The starting design is a 126-residue nanobody that sets all three CDRs against a YlxR domain-containing protein from Bacillota. CDR3 lies along the target's strands, while CDR2 leans on a neighbouring helix. All structures and binding effects here are model predictions, and experiments might show something different.

Target sequence: MKKIPMRMCVVTRERYPKMELLRIVKTSDGIVVDKTGKVNGHGCYIKRDIEVLNKARKNKILNRIFECDIDESIYEEIEKNID

Starting nanobody: QVQLVETGGGLVQPGGSLRLSCTASGFSSRFLQMNWVRQAPGKGLEWLSGIDTVFGGTYYADSVKGRFTISRDNAKNTLYLQMNSLQPDDTAVYFCAKAADLDPGGLDLDDPDMYWGQGTQVTVSS

Modelled complex:
Amino acid sequence: MKKIPMRMCVVTRERYPKMELLRIVKTSDGIVVDKTGKVNGHGCYIKRDIEVLNKARKNKILNRIFECDIDESIYEEIEKNID
Amino acid sequence: QVQLVETGGGLVQPGGSLRLSCTASGFSSRFLQMNWVRQAPGKGLEWLSGIDTVFGGTYYADSVKGRFTISRDNAKNTLYLQMNSLQPDDTAVYFCAKAADLDPGGLDLDDPDMYWGQGTQVTVSS
């Protein structure tokens, strides 16, 4: 049986199967939602969960992680990838 | 371009202590997490501890919790591992490591984007 990779959600600070998470990456061209796992940059993971997304938005955790403002379009893209 | 250099290893008696240092160069100080990993003779890699700059958190494997303390000196761009109550099974090469992504407590040691130091030998023997 293949071992499932686990990563920490930066909002809940608990670990989940990687497939339950979205990778958010700061690249040289800005911040993107990495749907492939192949985007170059440094990143973090967030659970595919609307309550988690809303908490991330309110707490500005991504702003802390990436040390920049986070465009609303990034949160909208994350929301589209929940489900 | 990224270089991590560990120092502070050596020979110590059981019950003794060592402090390892890791100095980072060739990159910005905006790393989200730094880690300590070890490899005992003939064994695989074992993640020991991590520290992040986002939560200010420190994270430990159960095997070292209470005995090892990770810390960081941002002014010196240096990561530390204070190791107390050392036992013979702590004998290993100790590495400073950084992954591209923030993932405390579960560092993926197979990640091809890992940055490693050369390692420093710690030997615990009477």

Numbering runs sequentially along each chain, without an antibody scheme. In CDR3, D101, D103 and D108 form salt bridges with target R23, R15 and R7, respectively, and L102 pairs its backbone with target G43. In CDR2, V54 rests on target R64 and I65, and F55 on V10, R13 and I61. From CDR1, R30 meets target E67 and L32 meets H42.

Round 1 tries A99S+A100S in CDR3, where A99 has no lasting contact and A100 grazes target G41, H42 and G43. The pair is predicted to be harmless but no improvement, so the alanines stay. S100 hydrogen-bonds to the target backbone at G41 and G43, binder D52 gains a salt bridge to target R13, and F55 reaches target R64 and I65. Extra contacts evidently need not bring a predicted gain.

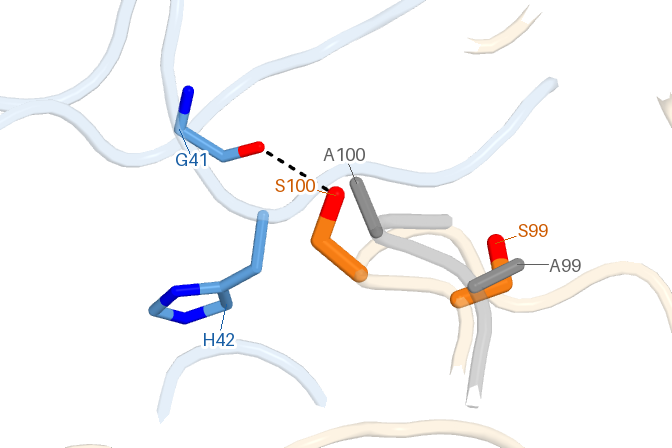
A99S+A100S near target G41 and H42, with old side chains gray, new ones orange and target residues blue. In every panel, a dashed line is a polar contact in that particular model; the discussion ignores those that don't recur across predictions.

Round 2 makes D101Y+G106D+D108S. D101 bonds to target R23, G43 and Y45, G106 brushes R15, and D108 pairs with R7. The variant comes out behind in the prediction and has no reliable placement. Losing carboxylates that face arginines is a plausible cause.

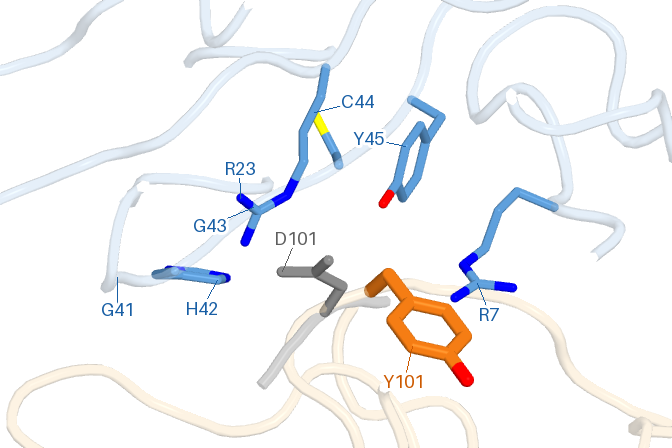
D101Y among target R7, R23, G43 and Y45.

In round 3, V54N+D101H changes the valine on target R64 and I65 and the aspartate on R23. The modelled interaction gets weaker. The new geometry is uncertain, but asparagine is more polar than valine and histidine lacks the negative charge, so either could contribute.

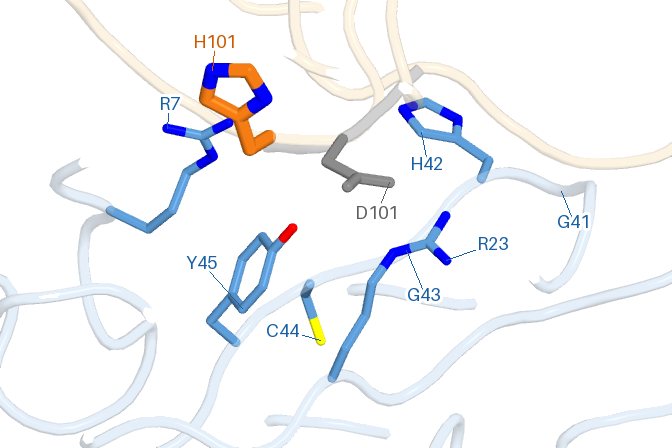
D101H beside target R23, G43 and Y45.

Round 4 brings L102N+D103L. L102 lies against target I65, while D103 engages R7, R15 and the M8 backbone. This is computed to be unfavorable, and no clear binding mode emerges. Reversing the nonpolar and polar pattern may mismatch both sites.

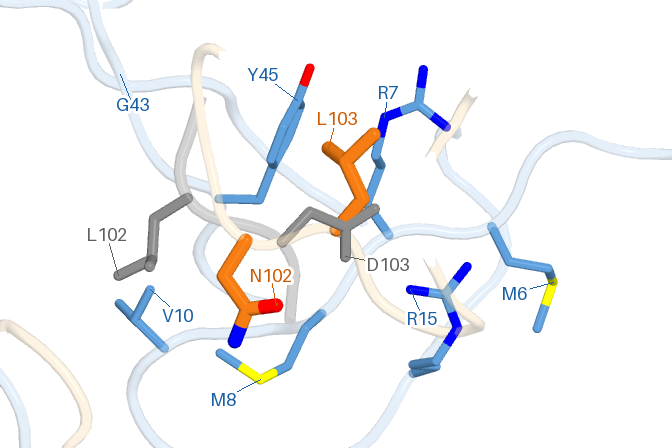
L102N+D103L overlaid on the earlier pose, near target R7, M8, V10 and R15.

Round 5 combines Q33S+G57S+A100S. Neither Q33 nor G57 holds a steady contact, and A100 only skims target G41 to H42 and G43. The modelled interaction gets much stronger, making this the best design so far. S100 bonds to the target G41 backbone and rests on H42, S57 grazes R13, and S33 makes no steady contact. Binder D52 and F55 gain the same contacts as in round 1, while D101 loses its packing against target R23 and Y45. Because round 1 made similar gains without benefit, contacts alone do not explain the jump. S33 or S57 may help shape the loops, but neither is tested alone.

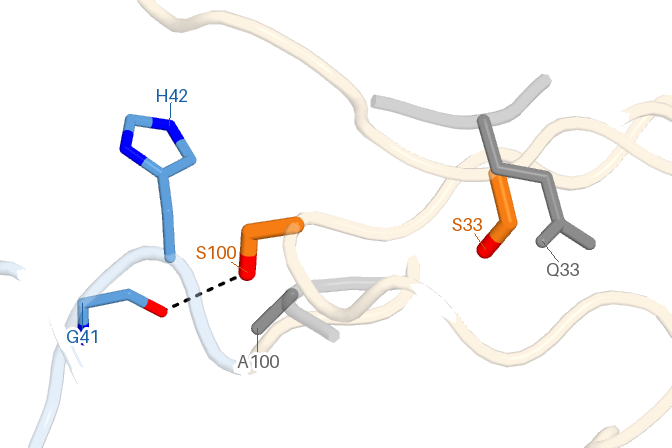
A100S and Q33S, with target G41 and H42.

On that new background, round 6 tests S29N+L32I in CDR1. S29 has no regular partner, and L32 lightly touches target H42, G43 and I65. The pair is predicted to be very harmful. Neither new residue holds the target, binder F31 moves onto target H42, I65 and F66, and binder R30 loses a hydrogen bond to the I65 backbone. S100 also leaves target H42, suggesting a costly rearrangement around CDR1.

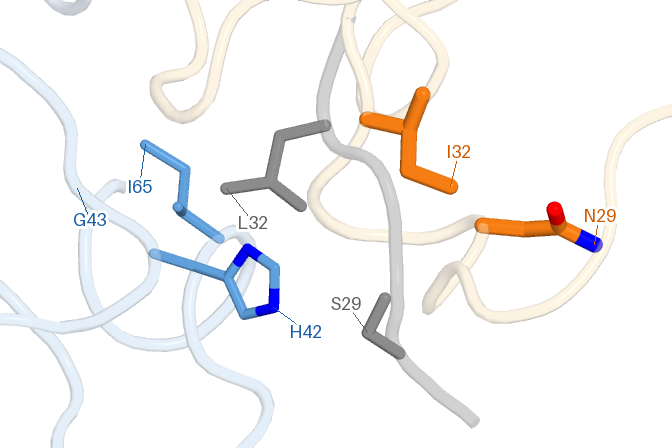
S29N+L32I, with target H42, G43 and I65.

Round 7 introduces V54S+S57E+P104R. V54 covers target R64 and I65, S57 is just within reach of R13, and P104 sits on M8 with its backbone bonded to R15. The set is predicted to destabilize the complex greatly, leaving the pose unresolved. Serine offers less nonpolar surface, and arginine brings positive charge to an already basic patch, both possible liabilities.

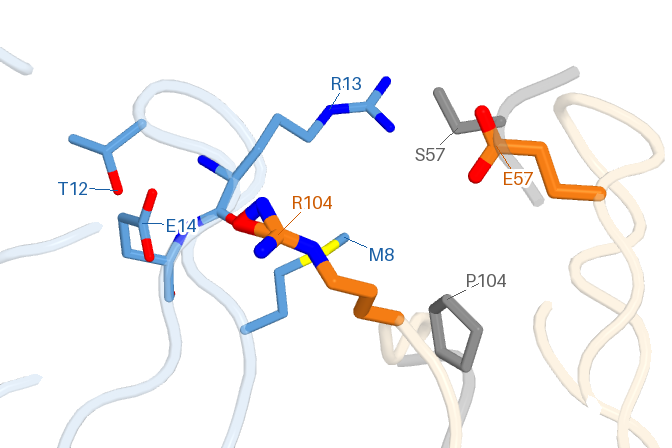
P104R and S57E near target M8, T12, R13 and E14.

Round 8 pairs F55G+L102F. F55 lies on target I61, R64 and I65, and L102 fits against V10 and I65. The variant falls far behind in the prediction, with no dependable pose. Glycine probably leaves part of this hydrophobic patch bare, while the larger ring at 102 may crowd the rest.

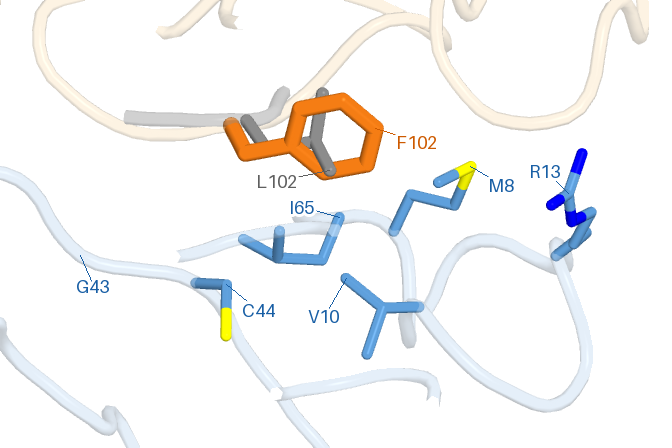
L102F among target M8, V10, G43 and I65.

Round 9 makes S100Q+D101Q+D113N. S100 contacts target G41 and H42, D101 holds R23 and G43, and D113 skirts R23, N40 and G41. The result is computed to be strongly unfavorable. Its contacts cannot be trusted, but longer, neutral glutamines may fit poorly so close to the target backbone, and Q101 cannot form a salt bridge.

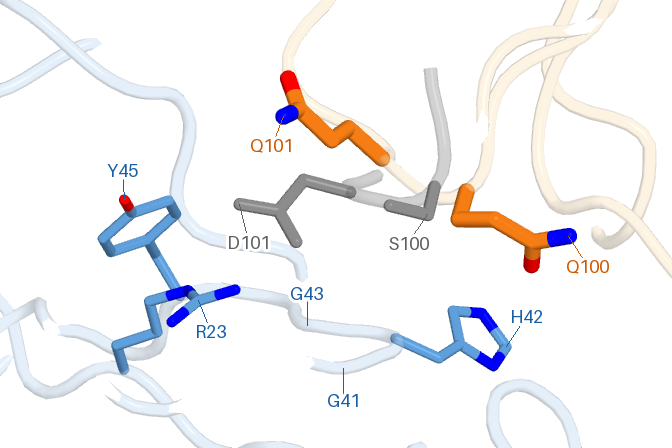
D101Q and S100Q beside target R23, G41, H42 and G43.

In round 10, V54I+D103G enlarges the valine on target R64 and I65 and removes the side chain bonded to R7, R15 and the M8 backbone. The modelled interaction gets much weaker, and the nanobody finds no settled position. Glycine may cost hydrogen bonding and loosen CDR3, though crowding by isoleucine is also possible.

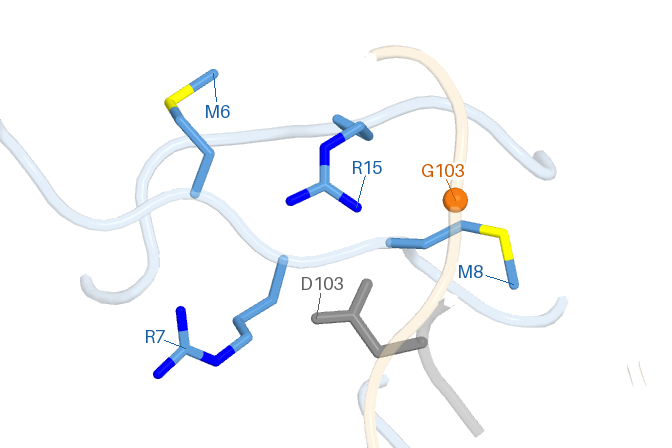
D103G overlaid on the earlier pose, with target M6, R7, M8 and R15.

Round 11 tries D52Y+G106P, where D52 pairs with target R13 and G106 brushes R15. These substitutions are predicted to be very harmful. Without a reliable structure, the lost charge pair and proline's restriction of the loop remain equally reasonable explanations.

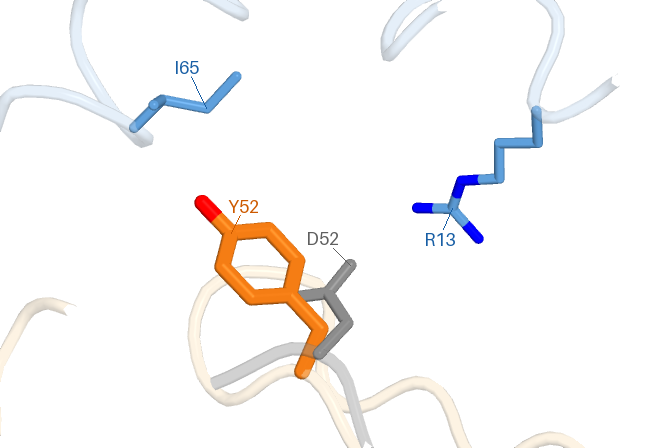
D52Y near target R13 and I65.

Round 12 turns acids into amides with D103N+D113N. D103 has salt bridges to target R7 and R15, whereas D113 only loosely approaches R23, N40 and G41. The pair is predicted to be helpful and is carried forward. N103 gives up the salt bridges but keeps its packing on target R7 and its bond to the M8 backbone, and N113 hydrogen-bonds to R23. Binder L32, S100 and D101 add contacts with target H42, G43 and Y45, respectively. Charge at 103 therefore seems dispensable, at least alongside N113.

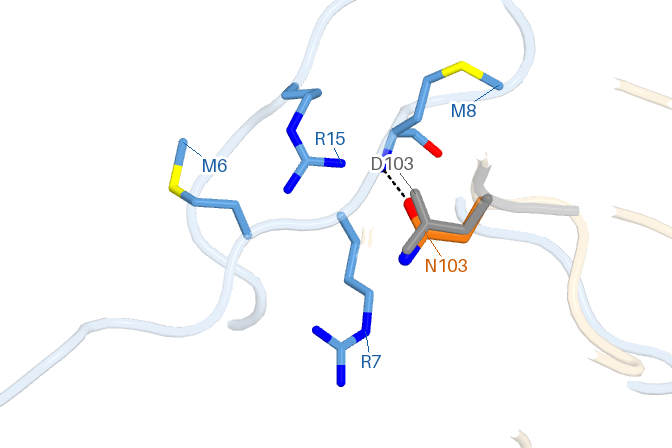
D103N beside target M6, R7, M8 and R15.

Round 13 tests R30N+D101H. R30 bonds to target H42, the I65 backbone and E67, while D101 engages R23, G43 and Y45. The variant comes out far behind in the prediction, its placement uncertain. Asparagine lacks arginine's reach and charge, and histidine again removes the acid facing target R23, so both may matter.

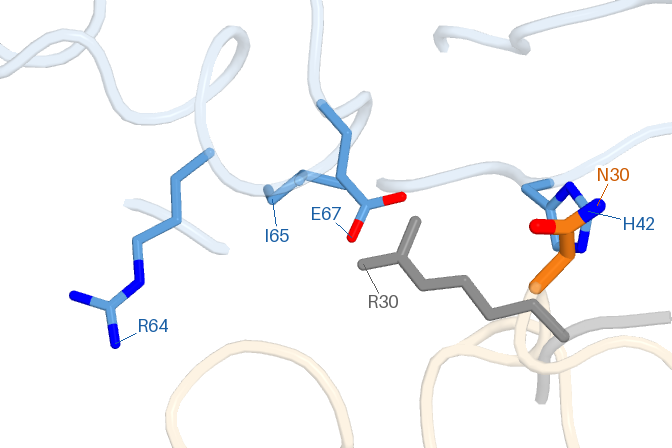
R30N overlaid on the earlier pose, near target H42, R64, I65 and E67.

Round 14 applies A99S+N103D. A99 has no steady partner, and N103 touches target R7 and the M8 backbone. The change is predicted to stabilize the complex and gives the new best design so far. D103 regains the salt bridge to target R15, and binder D108 and D111 settle against R7, although D101 lets go of Y45 and S100 of H42. S99 makes no steady contact. Restored charge is the more obvious explanation, which would point to N113 as the useful part of round 12, but an indirect effect of S99 cannot be excluded.

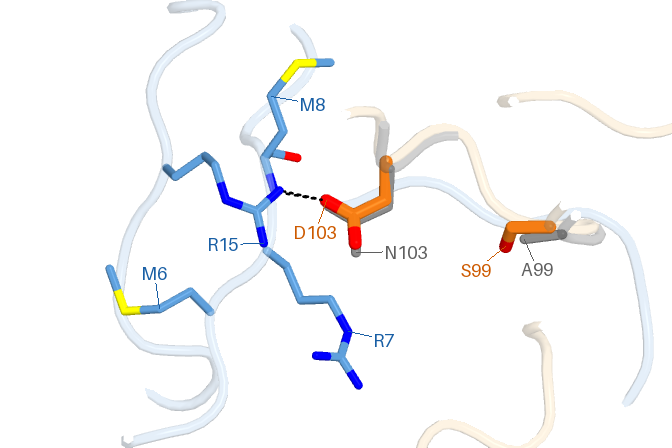
A99S+N103D, with target M6, R7, M8 and R15.

Round 15 makes F55G+P112D. F55 spreads across target R13, I61, R64 and I65, while P112 has no lasting contact. This is computed to be highly unfavorable. G55 merely grazes target R64, D112 finds no partner, and binder V54 loses its backbone bond to R64. Losing the aromatic ring is the likely cause, consistent with round 8, though replacing proline could also unsettle CDR3.

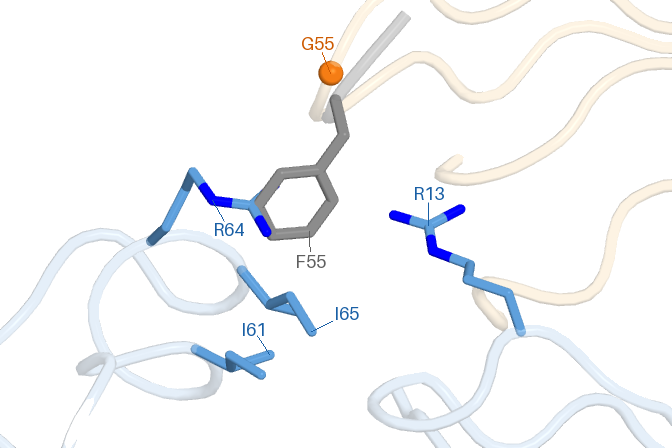
F55G facing target R13, I61, R64 and I65.

Round 16 combines L32M+S57T+G105K. L32 rests on target H42, while S57 and G105 skim R13 and R15, respectively. The modelled interaction gets weaker. M32 extends to target G43 and I65, T57 still only brushes R13, and K105 contacts M8, R13 and R15 and pairs with E14. However, binder D103 and P104 lose their bonds to target R15, and D111 its salt bridge to R7. The new contacts may be displacing more valuable ones.

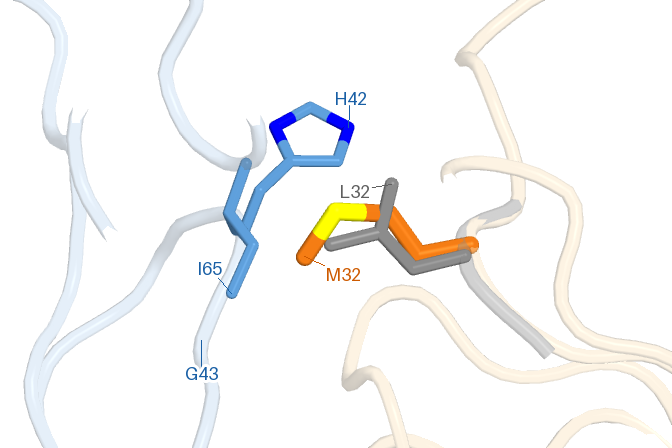
L32M beside target H42, G43 and I65.

The best design overall is that of round 14, which carries Q33S+G57S+A99S+A100S+D113N and comes out far ahead of the start in the prediction, with a confidently modelled interface.

Its sequence: QVQLVETGGGLVQPGGSLRLSCTASGFSSRFLSMNWVRQAPGKGLEWLSGIDTVFGSTYYADSVKGRFTISRDNAKNTLYLQMNSLQPDDTAVYFCAKSSDLDPGGLDLDDPNMYWGQGTQVTVSS

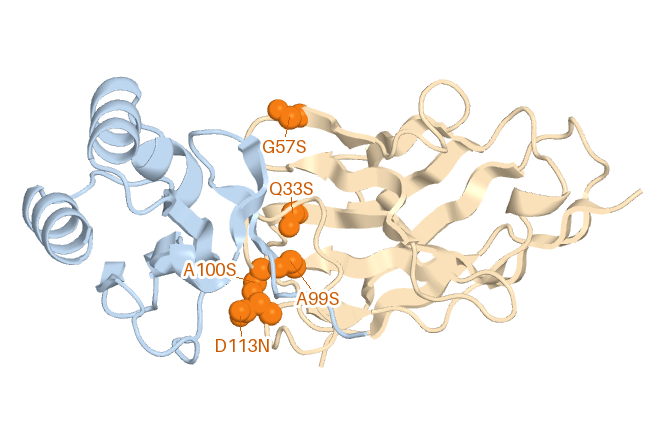
The whole final complex, with the target pale blue, the binder pale orange and side chains that differ from the start as orange spheres.

Against this target, the predictions favor a binder that answers the arginines with short acids: D52 for target R13, D101 for R23, D103 for R15, and D108 and D111 for R7. They also favor nonpolar cover from V54, F55 and L102 over the patch around target V10, I61 and I65, and P104 on M8. In CDR1, the long, basic R30 reaches target E67, and L32 rests on H42. Small polar residues complete the preferred set, with S100 bonding to the target backbone, N113 to R23, and serines at 33, 57 and 99 whose roles are unclear.

Since the substitutions come in groups, these individual preferences are inferences. The predictions argue against stripping away the nonpolar side chains, putting bulky residues at 52 or 100 to 102, disturbing CDR1 around 29 to 32, and adding positive charge at 104 or 105.